# Antibody substitutions at the interface with an HPr family protein

The target was an HPr family phosphocarrier protein from a Planctomycetaceae bacterium.

Target sequence: MGDDSSFNGDSVRRSVRLECANGLHLTPITALVKKASEFGADIRIRFDGKMANAKSAMDLMLLGATFGAELDVEVTGDDALPAMEAIASVLAEKRD

Starting antibody Fv, with heavy (H:) and light (L:) chains each numbered sequentially: VH: QVQLVQSGAEVKKPGSSVKVSCKASGYTFSDYTIHWVRQAPGQGLEWIGWILLAIDMIEYNEKFKGKATITADESTNTAYMELSSLRSEDTAVYYCARGGDGEGLEYWGQGTLVTVSS VL: DIQMTQSPSTLSASVGDRVTITCRSSQSISFFGGINFLEWYQQKPGKAPKLLIYKASTLQSGVPARFSGSGSGTEFTLTISSLQPDDFATYYCFQDTFLSLTFGQGTKVEVK

Here is the predicted structure of the unmutated complex.
């Protein structure tokens, strides 16, 4: 999809590849929670049959996402478009 | 230069409480974990818990839930650990240490001796 | 809770000896596709512990190259290739999986 920012009473969805070499460990989780908390949107991340609230460090740790994981990001709310771009950027940032 | 400076030694009676402080400098306080670790005389190291202010997260060793309370004050870059209902077996040196994300506890405070005796 | 068991509890050695200390966890501490959250610490009497190794095998900056770590999953080893006088101390493993953290009981390395 060329633009994942559509609003049809629904959510904005995007598959984002995790580029953190050591997976979704505490450092990227801290960055993600801080960024997600800047937005009013409801931000959900799914992996391997699990779902995490992106504003919850505990939820994110429990995903167990590894380097290269394909994460299903779903963002709902008035600021969903800028929130999605911000979250995708954090997840795609190479670390370690 | 990262430094952790702890409050001085304490002598306490059984049943009382103690609050140990750990003042941090040389880094962004809220971005790193602060761990509390104790060591009773002649014994090994025992992890108590950690706090990370950036995401308002605190984790405790189950053994210390209800016994230890970890807090922090970002305005003074100081972490605290309070022990309640002190018993003689709580006599130990208490350390704070800065952690990160699986990179270990590189920086330690000097330790605070808490002695609990009647 | 994850239990960490070190062996031996006490080890008598001479300068120049190769020293091996083992740490076993009650369950795997390998996470995020193979990262082993295991650390080794050295402690001398009256001093705070000193970090030697993190992530099972990564040597901390400033630690002599005679120290090395290995292992994965549930079994880990600290090796001192040629023991020096400064190495007589107590050594602890520590599992740092963020939600459950545990020290081993320690291994005292003393003069033979």
């Amino acid at each position: 999809m060329g633009d994942d920012s559509s609003f049809n009473g629904d959510s904005v969805r995007r598959s984002v590849r995790l580029e953190c070499a050591n997976g979704l460990h505490l450092t990227p989780i801290t960055a993600l929670v801080k960024k997600a908390s800047e937005f009013g949107a409801d931000i959900r991340i799914r992996f391997d049959g699990k779902m995490a609230n992106a504003k919850s460090a505990m939820d994110l740790m429990l995903l167990g996402a590894t380097f290269g994981a394909e994460l299903d990001v779903e963002v709902t709310g008035d600021d969903a478009l800028p929130a999605m771009e911000a979250i995708a950027s954090v997840l795609a940032e190479k670390r370690d | 230069q990262v430094q952790l400076v702890q409050s001085g030694a304490e002598v306490k009676k059984p049943g009382s409480s103690v609050k140990v402080s750990c003042k941090a400098s040389g880094y962004t306080f809220s971005d790193y974990t602060i761990h509390w670790v104790r060591q009773a005389p002649g014994q090994g190291l025992e992890w108590i818990g950690w706090i990370l202010l950036a995401i308002d997260m605190i984790e405790y060793n189950e053994k210390f839930k209800g016994k230890a309370t970890i807090t922090a004050d970002e305005s003074t870059n100081t972490a605290y650990m309070e022990l309640s209902s002190l018993r003689s077996e709580d006599t130990a040196v208490y350390y704070c240490a800065r952690g990160g994300d699986g990179e270990g506890l590189e920086y330690w405070g000097q330790g605070t001796l808490v002695t609990v005796s009647s | 809770d994850i239990q960490m068991t070190q062996s031996p509890s006490t080890l008598s050695a001479s300068v120049g000896d190769r020293v091996t200390i083992t740490c076993r966890s009650s369950q795997s501490i390998s996470f995020f596709g193979g990262i082993n959250f295991l650390e080794w610490y050295q402690q001398k009497p009256g001093k705070a512990p000193k970090l030697l190794i993190y992530k099972a095998s990564t040597l901390q900056s400033g630690v002599p190259a005679r120290f090395s770590g290995s292992g994965s999953g549930t079994e880990f080893t600290l090796t001192i290739s040629s023991l020096q006088p400064d190495d007589f101390a107590t050594y602890y493993c520590f599992q740092d999986t963020f939600l459950s953290l545990t020290f081993g009981q320690g291994t005292k390395v003393e003069v033979k």

Every structure and binding outcome described here was predicted by computation rather than measured.

## 1. H:D31N, H:T33H, H:L52K and H:A54I

With H:D31N, H:T33H, H:L52K and H:A54I, the modelled interface deteriorated sharply from the starting design. H:Asp31 had formed a salt bridge with target Lys34 and H:Leu52 had packed against target Leu26, while H:Thr33 and H:Ala54 only grazed the target. The variant could not be placed reliably. Removing a paired charge and putting lysine beside a hydrophobic residue were both plausible costs, but neither was tested alone.

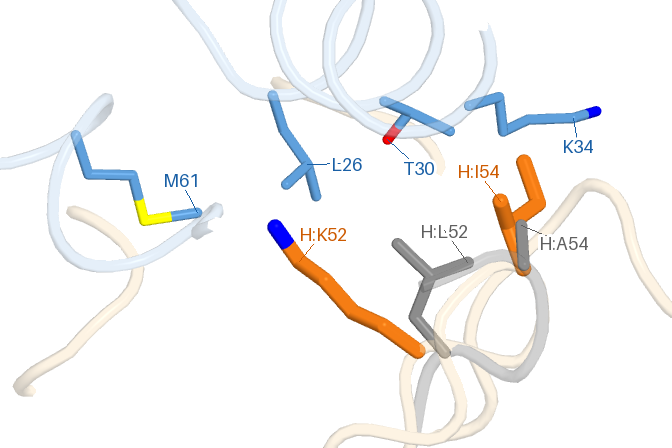
H:L52K and H:A54I overlaid on the earlier pose near target Leu26, Thr30, Lys34 and Met61, with old side chains gray, new ones orange and target residues blue. Throughout, dashed lines are the polar contacts of just the one model drawn; the description keeps to bonds found in a majority of the models.

## 2. H:D101L

The single substitution H:D101L was computed to be unfavorable. In CDR-H3, H:Asp101 had hydrogen-bonded to target His25 and Thr27 and to the backbone of Leu26 and Thr27, where a loop enters a helix. Leucine is similar in size but its side chain cannot accept hydrogen bonds, which may explain why no dependable pose emerged.

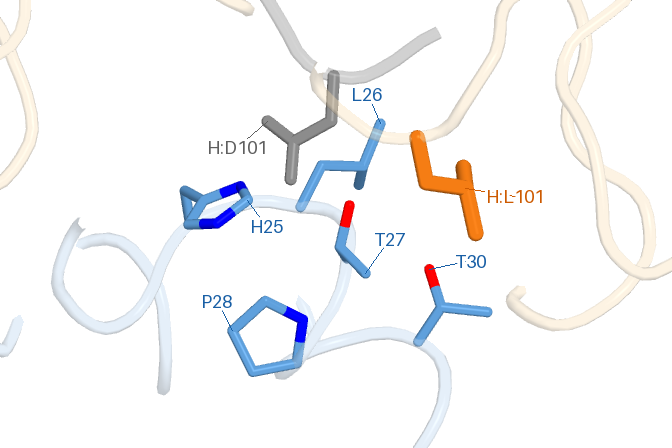
H:D101L beside target His25, Leu26 and Thr27.

## 3. H:G100K, L:F37W and L:T58S

Combining H:G100K, L:F37W and L:T58S left the ranking essentially unchanged. L:Trp37 in CDR-L1 packed against target His25, whereas the phenylalanine had made no lasting contact. H:Lys100 lost the glycine's faint contact with target Leu26, and L:Ser58, like the threonine, did not engage the target. The added aromatic packing brought no net gain in this combination, and the starting design was kept.

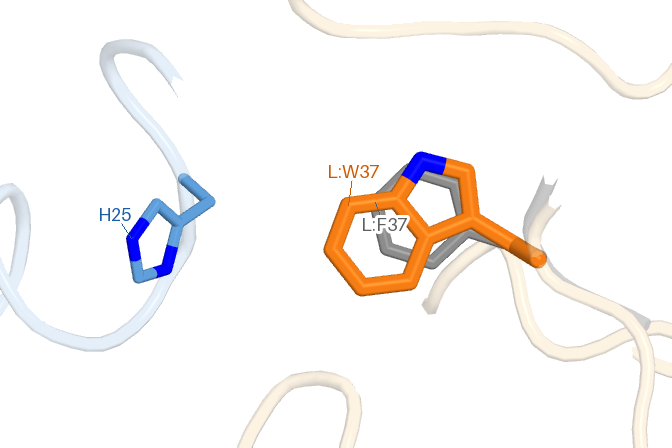
L:F37W beside target His25.

## 4. H:D101Y

The variant carrying H:D101Y ranked lower than the starting design. Tyrosine still packed against target Leu26 and Thr27, but the aspartate's hydrogen bonds and its contact with His25 disappeared. Packing alone apparently could not replace a compact, charged acceptor at this site.

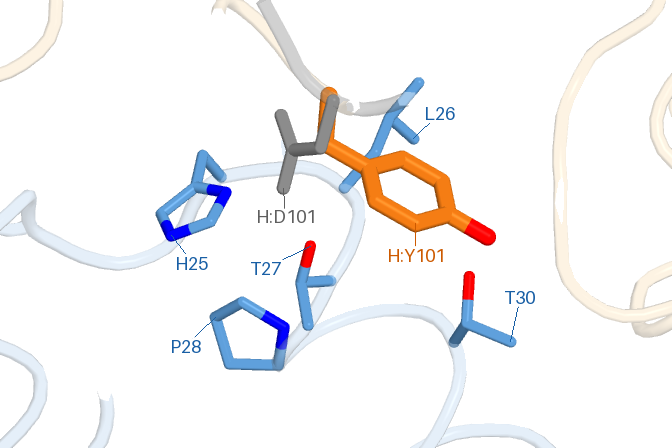
H:D101Y near target His25, Leu26 and Thr27.

## 5. H:D31E, H:T33F, L:F32H and L:F98V

Together, H:D31E, H:T33F, L:F32H and L:F98V made the modelled interface deteriorate. L:Phe32 had rested against target Leu24, His25 and Gly64, and L:Phe98 against Leu26; their replacements offered less hydrophobic surface. H:Glu31 lengthened the salt-bridge partner of target Lys34, and H:Phe33 added bulk near Leu26. The resulting pose was too uncertain to show which change mattered.

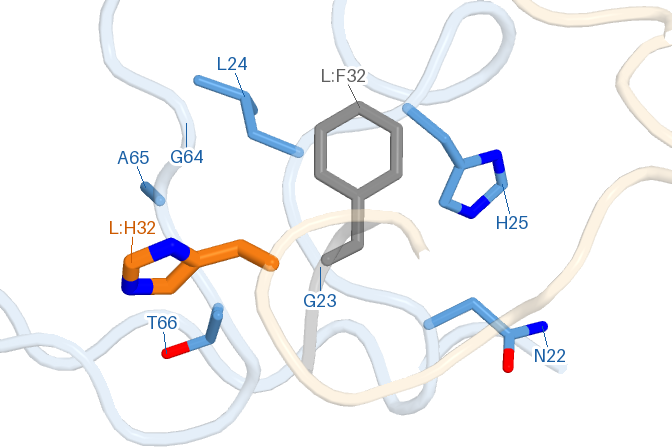
L:F32H overlaid on the earlier pose near target Leu24, His25 and Gly64.

## 6. H:L52Y, L:S30G and L:T97F

The modelled interface improved with H:L52Y, L:S30G and L:T97F, and this variant became the best design so far. In CDR-H2, H:Tyr52 preserved the leucine's packing on target Leu26 and added a hydrogen bond to Thr30. A ring bearing a hydroxyl suits a helix face where hydrophobic and polar residues adjoin. Neither light-chain position contacted the target steadily before or after. The tyrosine offered the most visible explanation, although its contribution was not isolated.

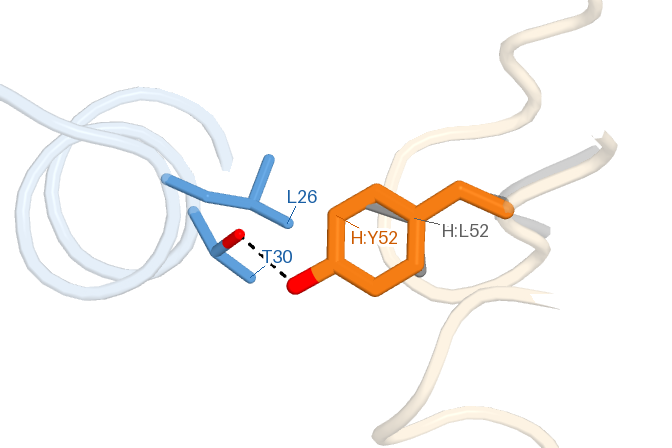
H:L52Y beside target Leu26 and Thr30.

## 7. L:F37W

Introduced alone into the best design so far, L:F37W ranked much lower. L:Phe37 had no persistent target contact, and the tryptophan variant gave no trustworthy pose. Since tryptophan had been tolerated in variant 3, its effect probably depended on the surrounding residues; the contacts did not explain the loss.

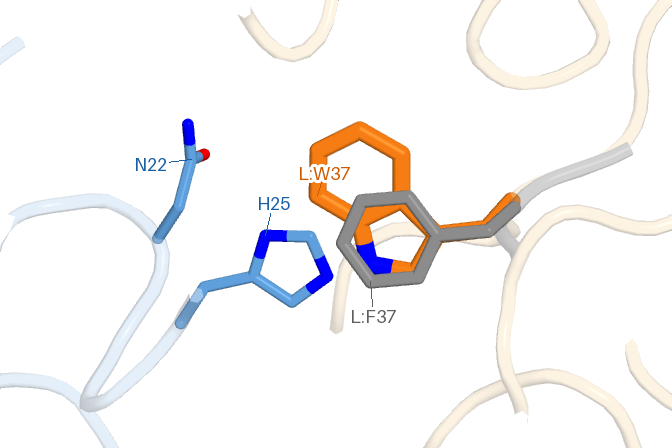
L:F37W overlaid on the earlier pose near target Asn22 and His25.

## 8. H:A54E, H:G100D, L:F98H and L:L99M

The set H:A54E, H:G100D, L:F98H and L:L99M was computed to be unfavorable. H:Glu54 turned the alanine's marginal contacts into packing on target Thr30 and a salt bridge with Lys34, while L:Met99 extended the leucine's packing on Met58 and Met61 to Leu62. However, L:His98 only brushed target Met61, where phenylalanine had packed on both Leu26 and Met61, and H:Asp100 made no stable contact. The pose also shifted, so the local gains may have come at the expense of the overall fit.

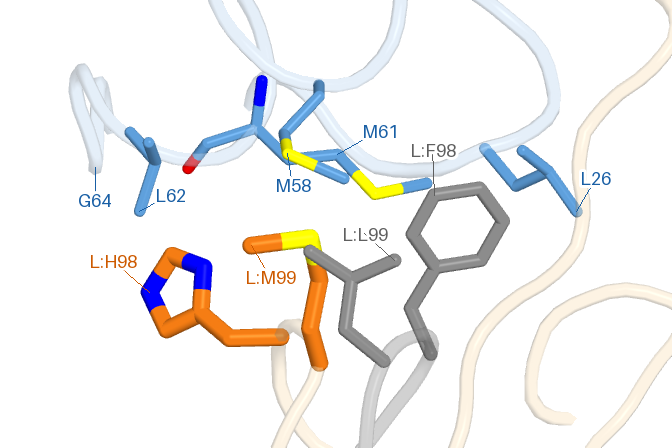
L:L99M and L:F98H near target Leu26, Met58, Met61 and Leu62.

## 9. L:G33S

No appreciable change in rank followed L:G33S, and it was not retained. The CDR-L1 glycine had lightly touched target Thr66, and serine also skimmed Asn22 and Gly23. A small polar side chain seemed to fit beside these loops without forming any substantial interaction.

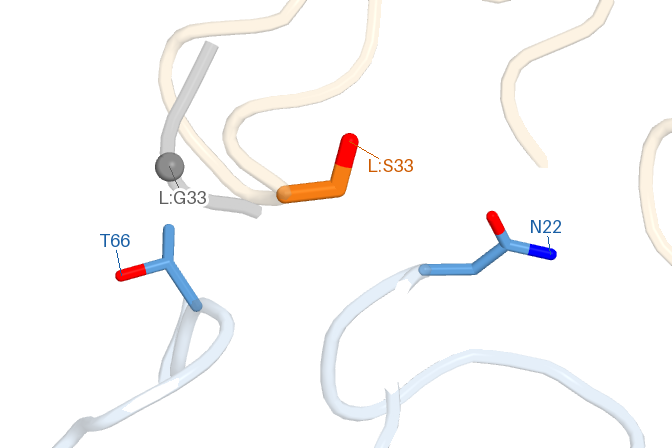
L:G33S near target Asn22 and Thr66, with the previous binder overlaid on the new pose.

## 10. H:D101W

The substitution H:D101W was computed to be strongly unfavorable. It replaced the aspartate that bonded to target His25, Leu26 and Thr27 with a bulky, uncharged indole, and the binding orientation became uncertain. As with leucine and tyrosine, loss of the carboxylate was a likely cause, perhaps compounded by crowding.

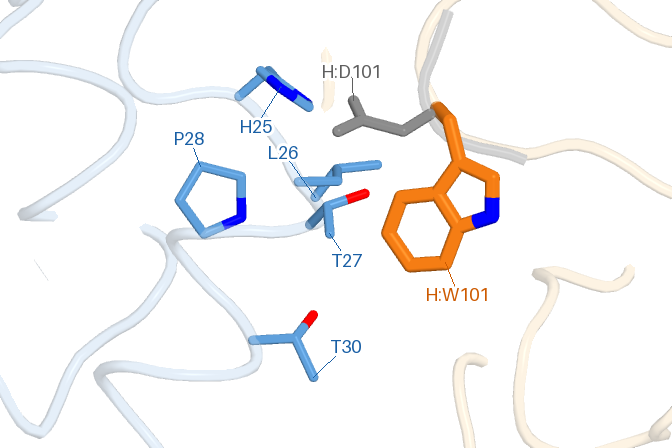
H:D101W near target His25, Leu26 and Thr27.

## 11. L:F31K

With L:F31K the design ranked higher and became the best design so far. Neither phenylalanine nor lysine at this CDR-L1 position held a contact with the target, so direct interactions did not account for the gain. Exchanging a hydrophobic ring for a charged side chain may have influenced the conformation of the loop.

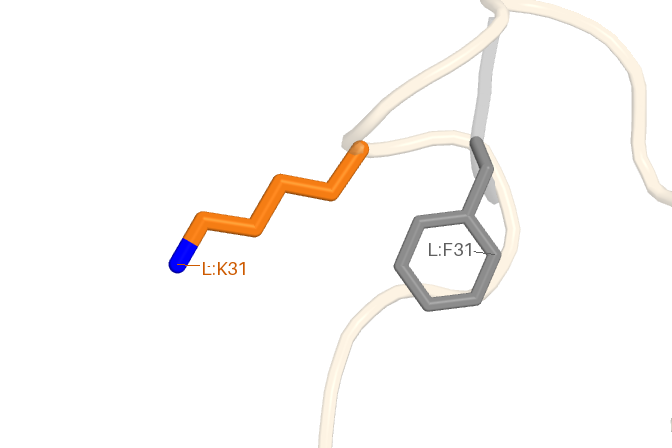
L:F31K, with no target residue near enough to be drawn.

## 12. H:A54L, H:D101N, L:F32D and L:I35M

A large deterioration of the modelled interface accompanied H:A54L, H:D101N, L:F32D and L:I35M. H:Asp101 had supplied hydrogen bonds around target His25 to Thr27, and L:Ile35 had packed on Asn22. H:Ala54 lay loosely by target Thr30 and Lys34, and L:Phe32 now only grazed Lys50, Leu62 and Gly64. No reliable complex was obtained, so the effects of moving charges and reshaping hydrophobic side chains could not be separated.

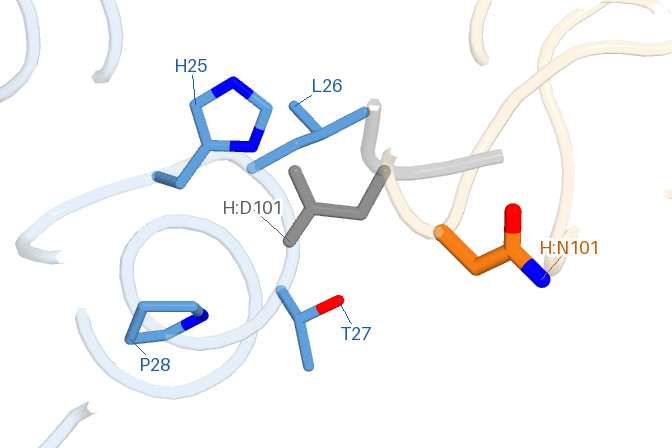
H:D101N overlaid on the earlier pose near target His25, Leu26 and Thr27.

## 13. H:D101N

On its own, H:D101N ranked far below the best design so far. Asparagine nearly matches aspartate in shape, yet the bonds to target His25, Leu26 and Thr27 gave way to an unresolved pose. This suggested that the site needed negative charge or a second acceptor oxygen, consistent with all the replacements tried here. Backbone NH groups at the start of a helix are natural partners for a carboxylate. This substitution may also have been enough to explain variant 12.

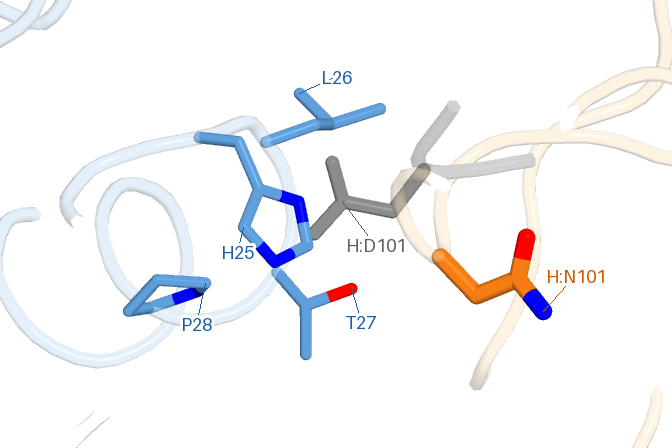
H:D101N beside target His25, Leu26 and Thr27.

## 14. H:Y52L, H:G100R, L:F37W and L:F98G

The modelled interface deteriorated markedly under H:Y52L, H:G100R, L:F37W and L:F98G. The reversion removed the hydroxyl that bonded to target Thr30, and L:Gly98 lacked the ring that had packed on Met61. L:Phe37, by now resting on target His25, was enlarged, as was H:Gly100 near Leu26. With no credible pose, the loss could not be assigned to any one substitution.

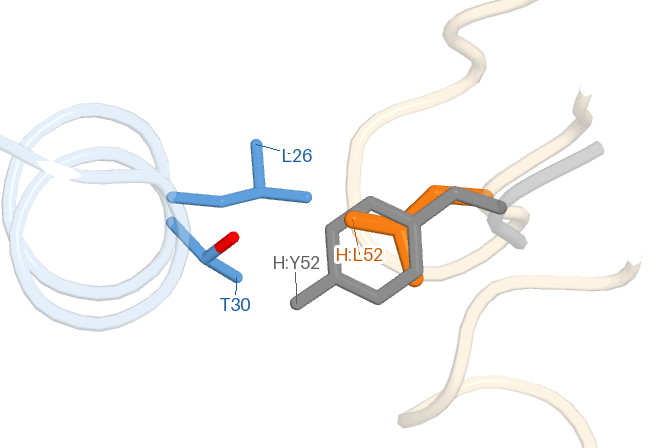
H:Y52L beside target Leu26 and Thr30.

## 15. L:F98G

By itself, L:F98G was computed to be highly unfavorable. The phenylalanine in CDR-L3 had packed on target Met61, whereas glycine made no sustained contact. H:Met57 gained packing on target Ala57, evidently without compensating. In this background, the ring may have been needed to cover the methionine or support the loop.

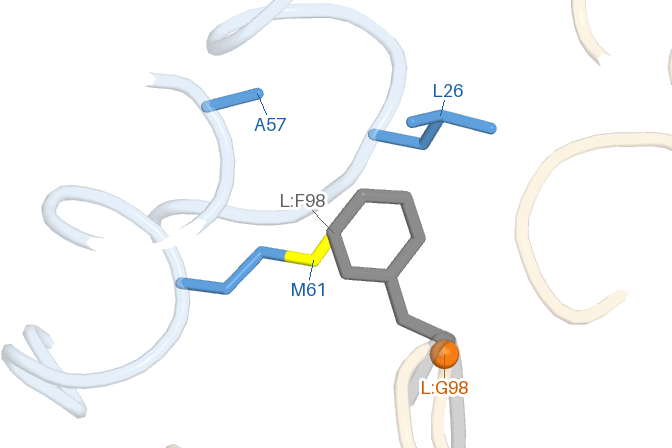
L:F98G near target Leu26, Ala57 and Met61.

## 16. L:F32Y, L:F37W, L:F98G and L:L101E

The variant combining L:F32Y, L:F37W, L:F98G and L:L101E ranked higher and was carried forward. L:Tyr32 packed on target Leu62, which the phenylalanine had scarcely reached, and L:Trp37 extended the packing on His25 to include Asn22. L:Gly98 again gave up target Met61, while H:Met57 again gained Ala57. L:Glu101, like the leucine before it, made no steady target contact.

Both L:F37W and L:F98G had been strongly unfavorable as single substitutions, so their effects appeared to depend on context. Removing one ring might have made room for another, but variant 14 also contained both, among other changes, and ranked far lower. L:F32Y or L:L101E may therefore have contributed, although neither was tested separately.

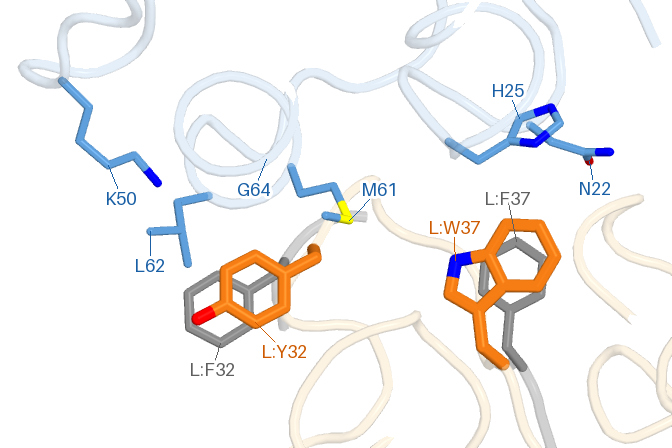
L:F32Y and L:F37W near target Asn22, His25 and Leu62.

## What the predictions favor against this target

Variant 16 was the best design overall, ranking far above the start with a confidently predicted interface. It carried H:L52Y, L:S30G, L:F31K, L:F32Y, L:F37W, L:T97F, L:F98G and L:L101E.

Final sequence: VH: QVQLVQSGAEVKKPGSSVKVSCKASGYTFSDYTIHWVRQAPGQGLEWIGWIYLAIDMIEYNEKFKGKATITADESTNTAYMELSSLRSEDTAVYYCARGGDGEGLEYWGQGTLVTVSS VL: DIQMTQSPSTLSASVGDRVTITCRSSQSIGKYGGINWLEWYQQKPGKAPKLLIYKASTLQSGVPARFSGSGSGTEFTLTISSLQPDDFATYYCFQDFGLSETFGQGTKVEVK

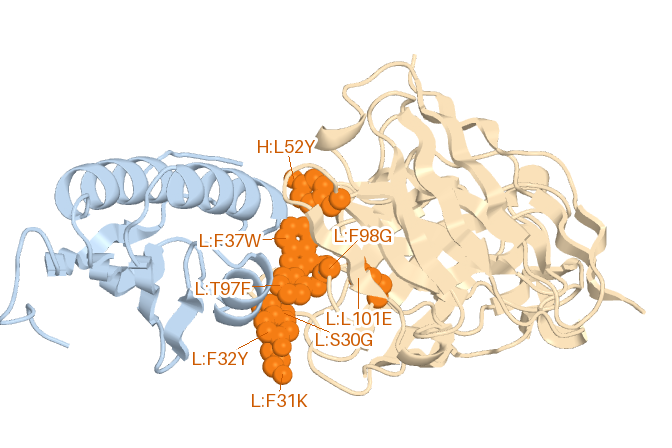
The final complex, with the target pale blue, the binder pale orange and side chains that differ from the start shown as orange spheres.

The predictions favored hydrophobic and aromatic side chains against the target's helices. H:Tyr52 packed on target Leu26 and Thr30 and hydrogen-bonded to the latter, while H:Ile55 covered Thr30 and Val33. The target patch of Ala57, Met58, Met61 and Leu62 was shared among H:Met57, L:Tyr32, L:Leu99 and L:Phe97, which now packed on Met61.

At the target's loops, the models favored packing combined with polar bonds. L:Ile35 and L:Trp37 lay against target Asn22, with the tryptophan also covering His25. L:Lys55 hydrogen-bonded to Asn22, and the backbone of L:Gly33 bonded to that of target Gly64. Away from direct contact, lysine was preferred to phenylalanine at L:31.

The predictions also favored keeping H:Asp101. It was not among the final model's main contacts, but every replacement tested in earlier designs ranked lower, including asparagine. They argued against introducing L:Trp37 or L:Gly98 alone, and against assuming that a new salt bridge or extra packing will improve a design regardless of the changes that accompany it.